Side-chain replacements in a minibinder against an Hpt domain-containing protein

The target was an Hpt domain-containing protein from Phaeodactylibacter sp., or possibly one domain of it: MPYRYIDLSYLGIIAGEDAETRKQLLALLIEDLEEQLPALGQLFRQQDWPALFSVSHHLKSTFAFAGNEGMTSANRLIERHLREAPDGPQQDFIAAQVEAMESLLPQVLAELRQEYQKT

The starting design was a minibinder of 67 residues: DRERLRRFFERIERELERELRERRRRLRRSGRRRDRDRDRLREEIRLLERAIVDFRDFSRYRFSRYQ

Backbone model:
Amino acid sequence: MPYRYIDLSYLGIIAGEDAETRKQLLALLIEDLEEQLPALGQLFRQQDWPALFSVSHHLKSTFAFAGNEGMTSANRLIERHLREAPDGPQQDFIAAQVEAMESLLPQVLAELRQEYQKT
Amino acid sequence: DRERLRRFFERIERELERELRERRRRLRRSGRRRDRDRDRLREEIRLLERAIVDFRDFSRYRFSRYQ
């Protein structure tokens, strides 16, 4: 049955046909999202643009493995904006992207946890 | 546990690199094969190349945080 918020076909390439590898990758993905997405929001609120860029850059691969297009798109916009306006990014623009990712997080985590429990 | 995780990531990366080398080898040997078979092989290579980069970024960040 297909998921609404995640697409694990890309993670499947990484895991190959090894179910144990897949389960461990899911656990690491869940941990990363639980730790780093809140950290992204905090760094935005602190206006720490270099640290925000760094975490945003890291989360690119994490979102790709989770397969959520909304998070991936929002994160790409943040990373691009900080690269193009390092001196003074438009904070309302970044806030909208952070809020979009935060609103998706509970659903993404729920589906990742559901997949983790199946194995 | 940290050493087990490092070995886990290294194993995955080596497997991906092995899979990529195998597809590149097959592409070089496929010469005059049907275009559809070569297109599938090129797509697999592109996906593996991207997956290796993304996986390295994913694994590198986790180790830097544990430093």

Nothing here was measured: the structures were computed, and every statement about binding was inferred from them.

The site lay mostly on helices. On the target, Y10, I13 and I14 offered nonpolar surface, as did L25, L28, L29 and F65. Its polar residues included H58, S61, T62 and Q36, along with the acidic E31, D32 and E35. The binder met this surface with two helices, the first using positions 5 to 16 and the second positions 47 to 65. Each variant was built on the best design so far, which I will call the template. Replacements were always in the binder, and I will say so whenever a residue is the target's.

1. We began with L to V at position 5, D to Q at 54 and F to L at 55. L5 had touched target L28, D54 had hydrogen-bonded to target Y10, and F55 had rested on target I14 and F65. Predicted affinity fell sharply. V5 kept its contact, but Q54 lost the hydrogen bond and L55 only grazed target F65. The backbone bonds from R50 and A51 to target Y10 also vanished, so both lost bonding and thinner packing may have contributed.

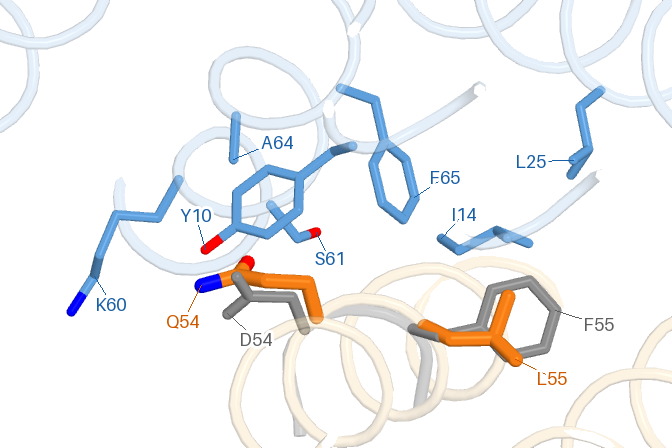
D to Q at 54 and F to L at 55 near target Y10, I14 and F65, with old side chains gray, new ones orange and target residues blue. In every panel, a dashed line is a polar contact in that particular model; the text follows the consensus of the predictions, so the two can differ.

2. Next came L to D at position 41, D to A at 54 and S to G at 64. Only D54 had made steady contact, with target Y10 and F65. This variant came out behind in the prediction. A54 still touched both rings, but the hydrogen bonds to target Y10 were gone. That loss was a plausible cause, although glycine could also have loosened the helix.

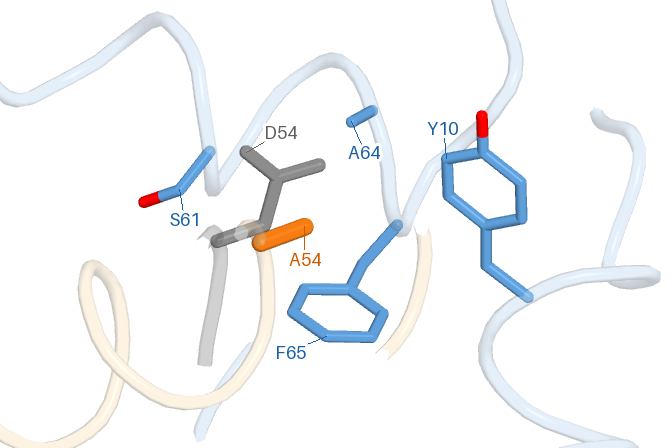
D to A at 54, beside target Y10, S61, A64 and F65.

3. This variant paired L to H at position 48 with A to T at 51. L48 had brushed target I13, while A51 had lain against target Y10 and made a backbone hydrogen bond to it. The predicted effect was negative. H48 met target I13, and T51 left target Y10 for I13 and I14. Perhaps the branched threonine fitted poorly where alanine had sat close, though it was not tested alone.

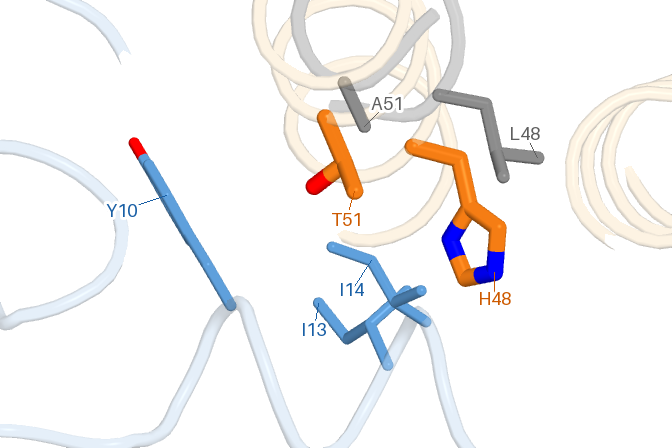
A to T at 51 and L to H at 48, with target Y10, I13 and I14.

4. Consider A to E at position 51, next to target Y10, together with F to V at 58, whose ring had covered target L28, L29 and F65. The variant was predicted to bind far more weakly, and it could not be placed reliably on the target. There were no contacts to interpret, but adding charge and removing a large ring both seemed ill suited to nonpolar surface.

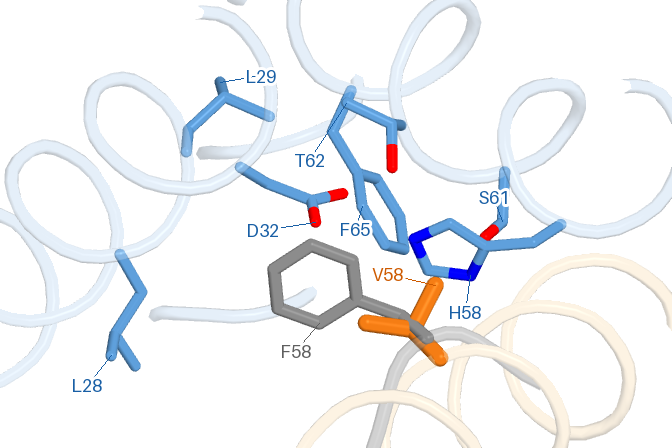
F to V at 58, laid onto the template's pose, among target L28, L29 and F65.

5. The replacements here were D to S at position 54 and Y to R at 61. D54 had bonded to target Y10, and Y61 had bonded to target Q36 while leaning on target H58. Predicted affinity fell a long way. S54 retained only target F65, and R61 traded target Q36 for hydrogen bonds to target H57. The new bonds apparently did not repay what the two positions gave up.

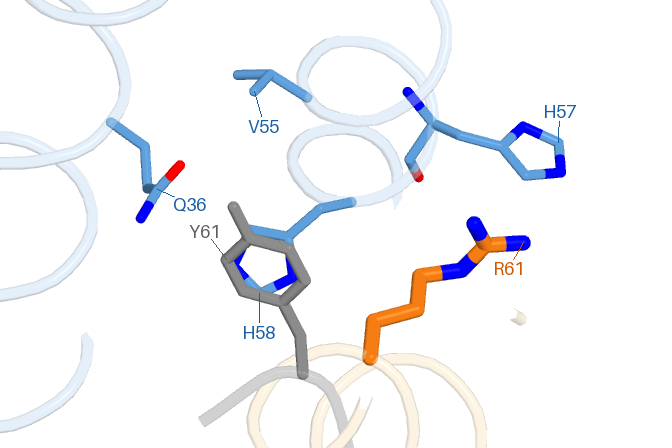
Y to R at 61, with target Q36, H57 and H58.

6. Y to R at position 61 appeared again, now with L to F at 47 and L to N at 48. Y61 had engaged target Q36 and H58, and both leucines had reached target I13, L48 only faintly. The variant finished far behind in the prediction. F47 spread over target S9, Y10 and I13, N48 had no steady partner, and R61 formed a salt bridge with target D32. Those contacts hardly explained the drop, though two backbone bonds to target Y10 were again lost.

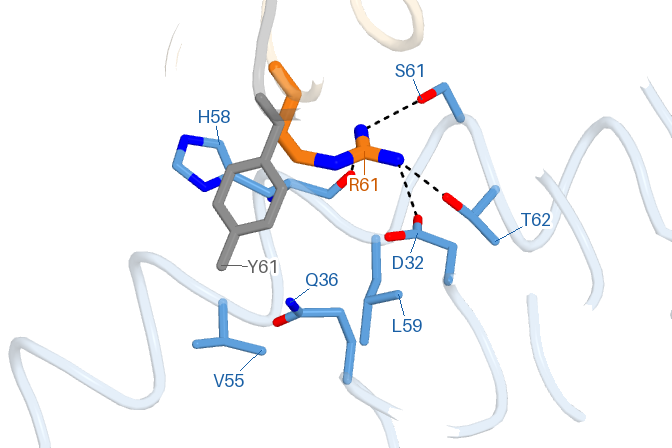
Y to R at 61, with target D32, H58 and T62.

7. Three replacements came together: F to D at position 55, Y to N at 61 and R to Y at 62. F55 had covered target I14 and F65, Y61 had bonded to target Q36, and R62 had held target L28 and paired with target E31. The predicted effect was strongly negative. No dependable binding arrangement emerged. A carboxylate facing nonpolar residues was a likely culprit, but the three effects could not be separated.

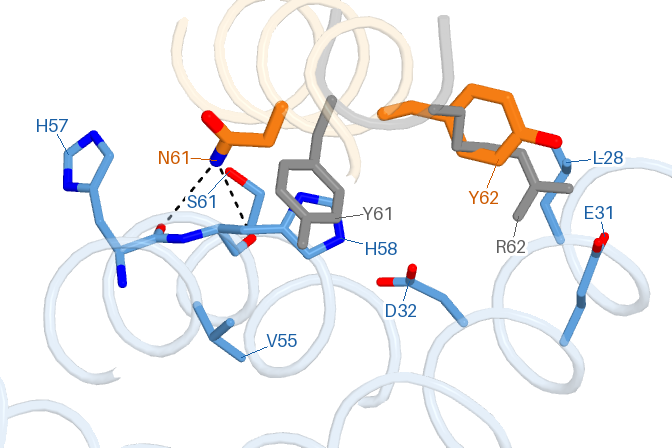
R to Y at 62 and Y to N at 61, near target L28, E31 and H58.

8. Then came L to M at position 47, R to Y at 50 and R to I at 65, which had contacted target I13, Y10 and Q36 respectively. Predicted affinity hardly moved, and the starting design remained the template. M47 shifted to target Y10, Y50 kept the backbone bond, and I65 still touched target Q36. These positions seemed tolerant, and a bond made through the backbone need not depend on the side chain.

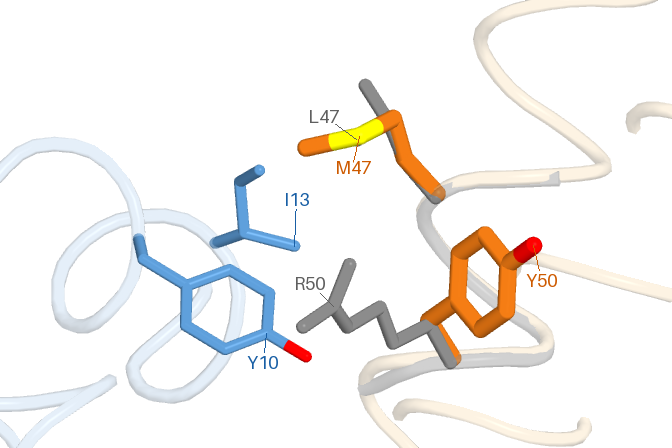
L to M at 47 and R to Y at 50, beside target Y10 and I13.

9. This variant carried L to K at position 48, F to A at 55 and F to R at 58. L48 had skimmed target I13, while the two rings had together covered target I14, L28, L29 and F65. It was predicted to bind more weakly. K48 stayed marginal and A55 lost steady contact, although R58 found a salt bridge to target D32 and hydrogen bonds to target S61 and T62. Polar contacts were probably a poor exchange for aromatic packing.

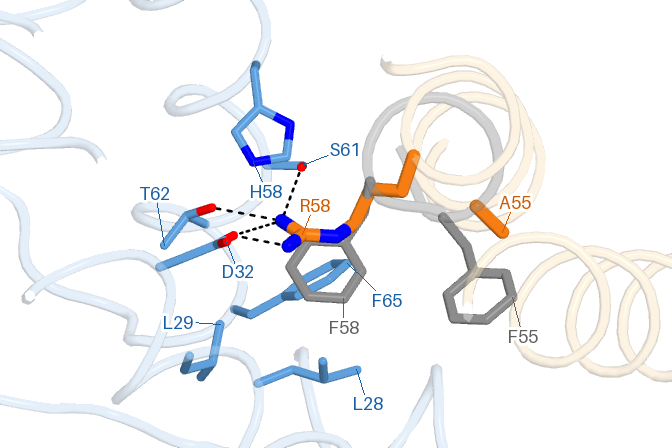
F to R at 58 and F to A at 55, with target D32, S61, T62 and F65.

10. Now take I to T at position 12, L to Y at 47 and F to M at 58. I12 had touched target T21 and L25, L47 target I13, and F58 target L28, L29 and F65. Predicted affinity fell. T12 and Y47 made only glancing contacts, and M58 kept target F65 but neither leucine. Packing thinned at all three positions, and even nonpolar methionine seemed unable to cover what the ring had.

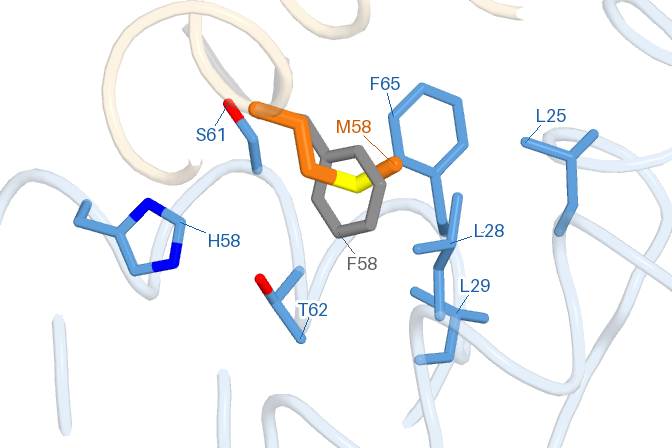
F to M at 58, among target L28, L29 and F65.

11. The next set was L to H at position 47, F to H at 55 and F to Y at 58. L47 had rested on target I13, and both phenylalanines on target F65 and nearby nonpolar residues. In the prediction, this variant came out far behind. Its position on the target was uncertain, so contacts offered no explanation. Every new side chain was a ring with polar atoms, suggesting that ring shape alone was insufficient.

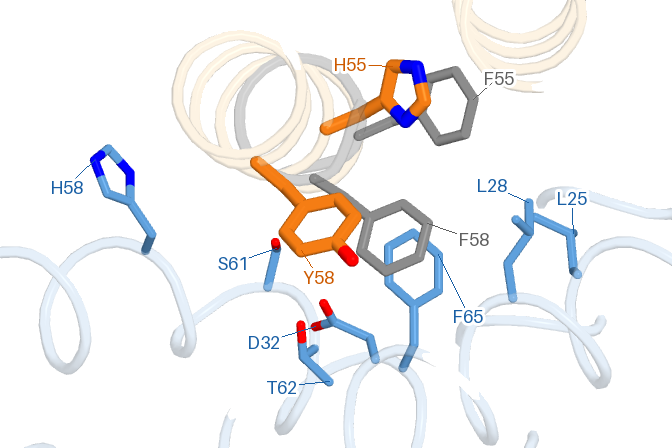
F to Y at 58 and F to H at 55, near target L25, L28 and F65.

12. Here F to N at position 9 joined L to H at 48 and Y to F at 61. F9 had touched target L28, L48 had grazed target I13, and Y61 had bonded to target Q36. The predicted effect was about neutral, so the template stayed. N9 lost contact, H48 settled on target I13, and F61 lay against target Q36, S54, V55 and H58. Neither the F9 ring nor the Y61 hydroxyl looked essential, though new packing may have offset their loss.

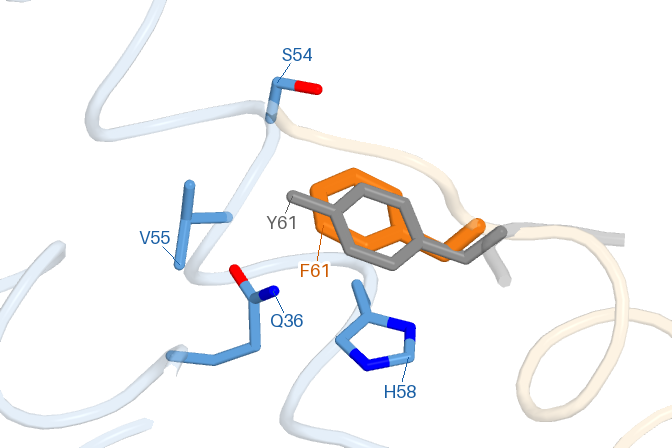
Y to F at 61, with target Q36, S54, V55 and H58.

13. D to V at position 54 was tried with D to W at 57. D54 had bonded to target Y10, while D57 had scarcely reached target H58 and S61. The pair came out behind in the prediction. V54 contacted target S61, A64 and F65, and W57 met target H57 and S61. However, positions 51 and 54 both let go of target Y10, which may have outweighed the added packing.

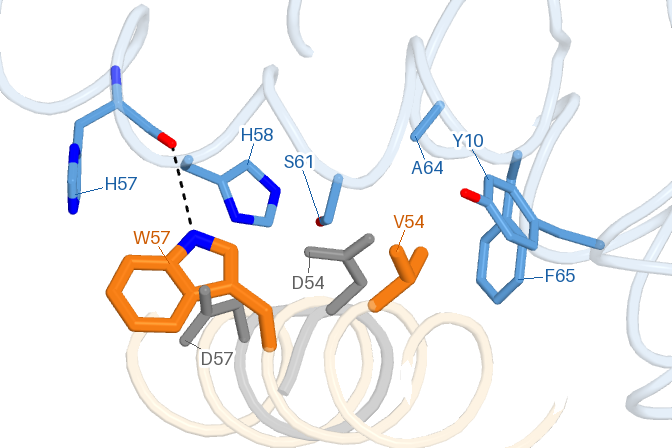
D to V at 54 and D to W at 57, with target Y10, H57, S61 and F65.

14. Another pair was L to N at position 16 and D to Y at 54. L16 had touched target I14, and D54 had sat against target Y10 and F65, bonding to the former. Predicted affinity rose, and both replacements entered the template. N16 kept its contact and added a hydrogen bond to the backbone of target I14. Y54 spanned target Y10, S61, A64 and F65, while R50 now supplied a side-chain bond to target Y10. The ring probably helped by widening the packing without abandoning that tyrosine, though N16 could have shared the credit.

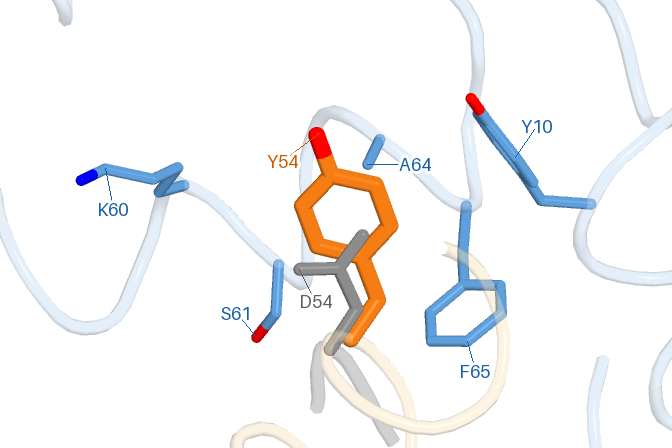
D to Y at 54, among target Y10, S61, A64 and F65.

15. The new template received E to R at position 43 and A to G at 51. E43 had lacked a steady partner, and A51 had been touching target I13 and I14. The prediction was essentially level, and neither replacement was kept. R43 and G51 made only light contacts, while E44 and L47 gained packing on the target, possibly compensating for the missing methyl group.

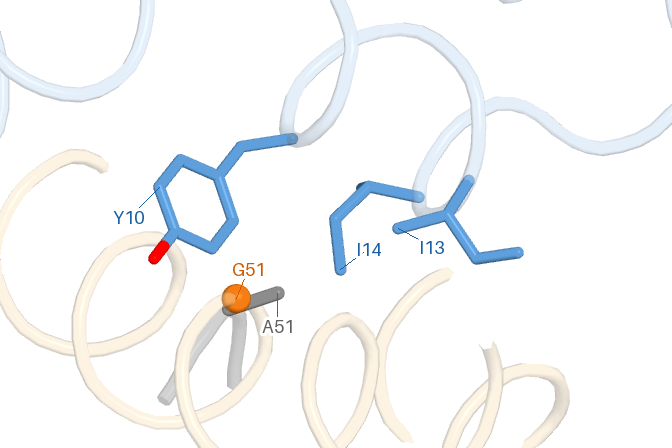
A to G at 51, beside target Y10, I13 and I14.

16. Next were I to V at position 12, Y to N at 61 and R to L at 65. I12 had touched target T21, Y61 had engaged target Q36 and H58, and R65 had formed a salt bridge with target E35. This variant was predicted to bind more tightly, and all three replacements were carried forward. V12 and L65 made slight contact, but N61 bonded to the backbone of target H58. Meanwhile F58 reached target T62, and R62 gained a salt bridge with target D32. Smaller side chains may have let their neighbours settle closer, though no single replacement was isolated.

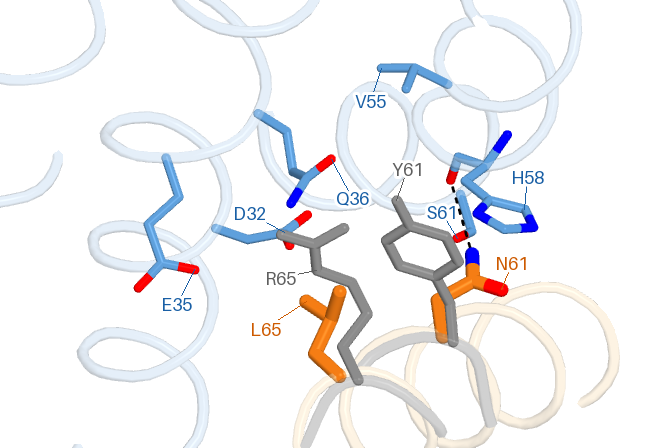
Y to N at 61 and R to L at 65, with target D32, E35, Q36 and H58.

17. This variant combined R to E at position 50, A to G at 51 and Y to D at 54. All three had touched target Y10, with A51 also on target I13 and I14, and Y54 on target S61, A64 and F65. The predicted effect was negative. Each new residue hydrogen-bonded to target Y10, two through backbone bonds, but their packing shrank. The bonds seemed worth less than the surface surrendered.

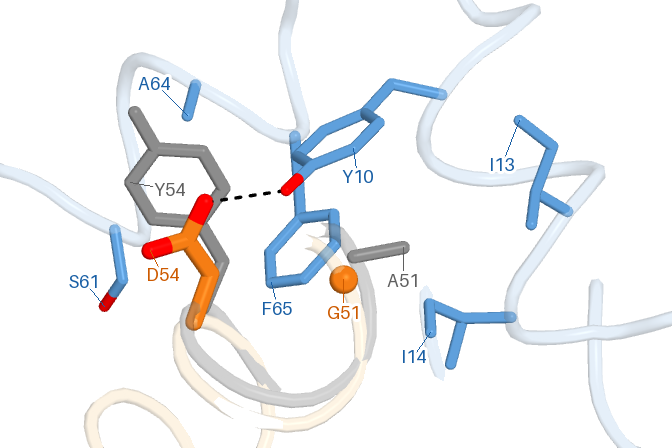
Y to D at 54 and A to G at 51, with target Y10, I14, A64 and F65.

18. A to G at position 51 and Y to D at 54 were then made with R50 left in place, again replacing side chains that had lain on target Y10 and its surroundings. Predicted affinity fell. G51 and D54 bonded to target Y10, but position 54 no longer reached target S61 or A64. The decline therefore did not require E50. Because G51 had been tolerated in variant 15, losing the ring was the likelier cause.

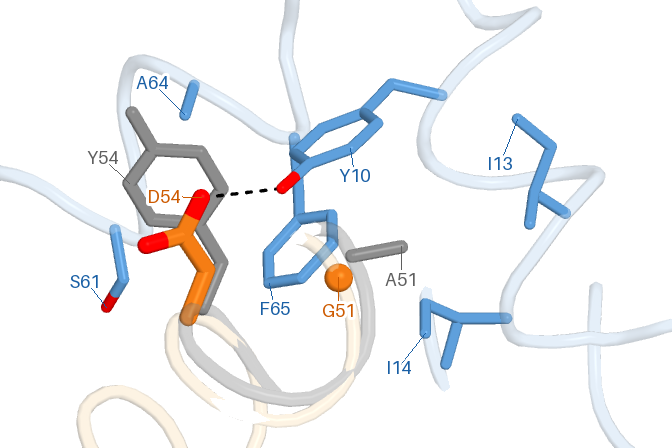
Y to D at 54 and A to G at 51, near target Y10, I13, S61 and A64.

19. Here the replacements were L to M at position 5, F to H at 8 and F to E at 58. All three had touched target L28, with F8 also on target T21, Q24 and L25, and F58 extending to target L29 and F65. The variant was predicted to bind much more weakly. The binder adopted a different pose, with M5 on target S103, H8 bonded to target E99, and E58 paired with target R4. A negative charge probably suited neither the original nonpolar patch nor the adjacent target D32, and losing F8 may have added to the cost.

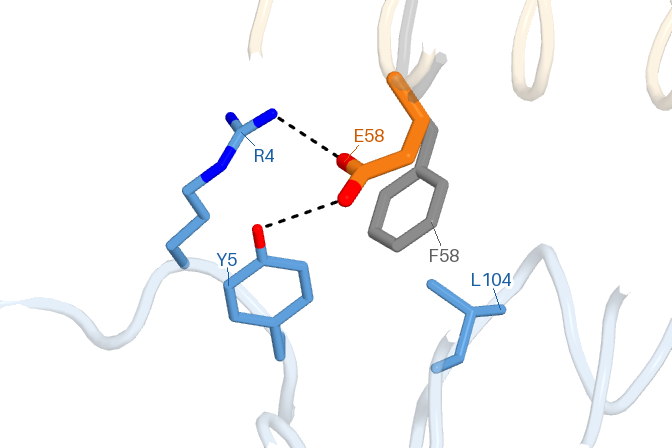
F to E at 58, with the template laid onto the variant's pose, near target R4, Y5 and L104.

The best design overall was variant 16, which came out ahead of the start in the prediction and had a confidently modelled interface. It carried V12, N16, Y54, N61 and L65: DRERLRRFFERVERENERELRERRRRLRRSGRRRDRDRDRLREEIRLLERAIVYFRDFSRNRFSLYQ

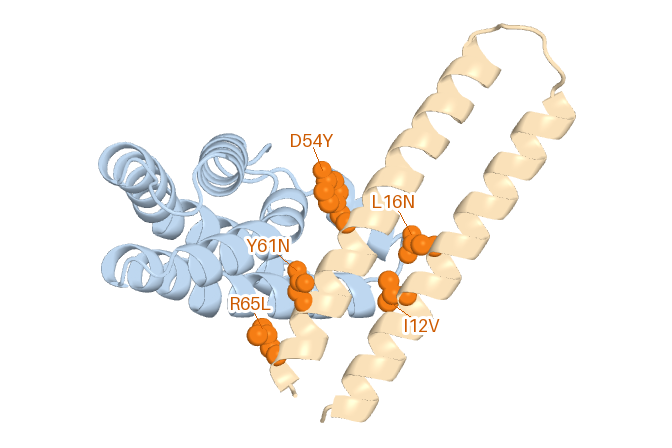
The whole final complex, with the target pale blue, the binder pale orange and side chains that differ from the start as orange spheres.

So what did this target want? The predictions favored a hydrophobic, aromatic centre, with binder F55 and F58 covering target I14, L25, L28, L29 and F65, supported by F8 from the first helix. At position 54 they favored tyrosine, broad enough to touch target Y10 while reaching target S61 and A64. Beside it, position 51 did best when small.

Around that centre, the favored design used polar side chains. N16 and N61 bonded to the target's backbone, R50 bonded to target Y10, R11 paired with target D18, and R62 faced the acidic target E31, D32 and E35. Positions 47, 48 and 65 appeared more forgiving.

Since replacements always came in groups, these preferences remained inferences. The predictions argued against shrinking F55 or F58 or making them polar, against threonine or glutamate at 51, against arginine at 61, and against giving up broad nonpolar packing for extra hydrogen bonds or salt bridges.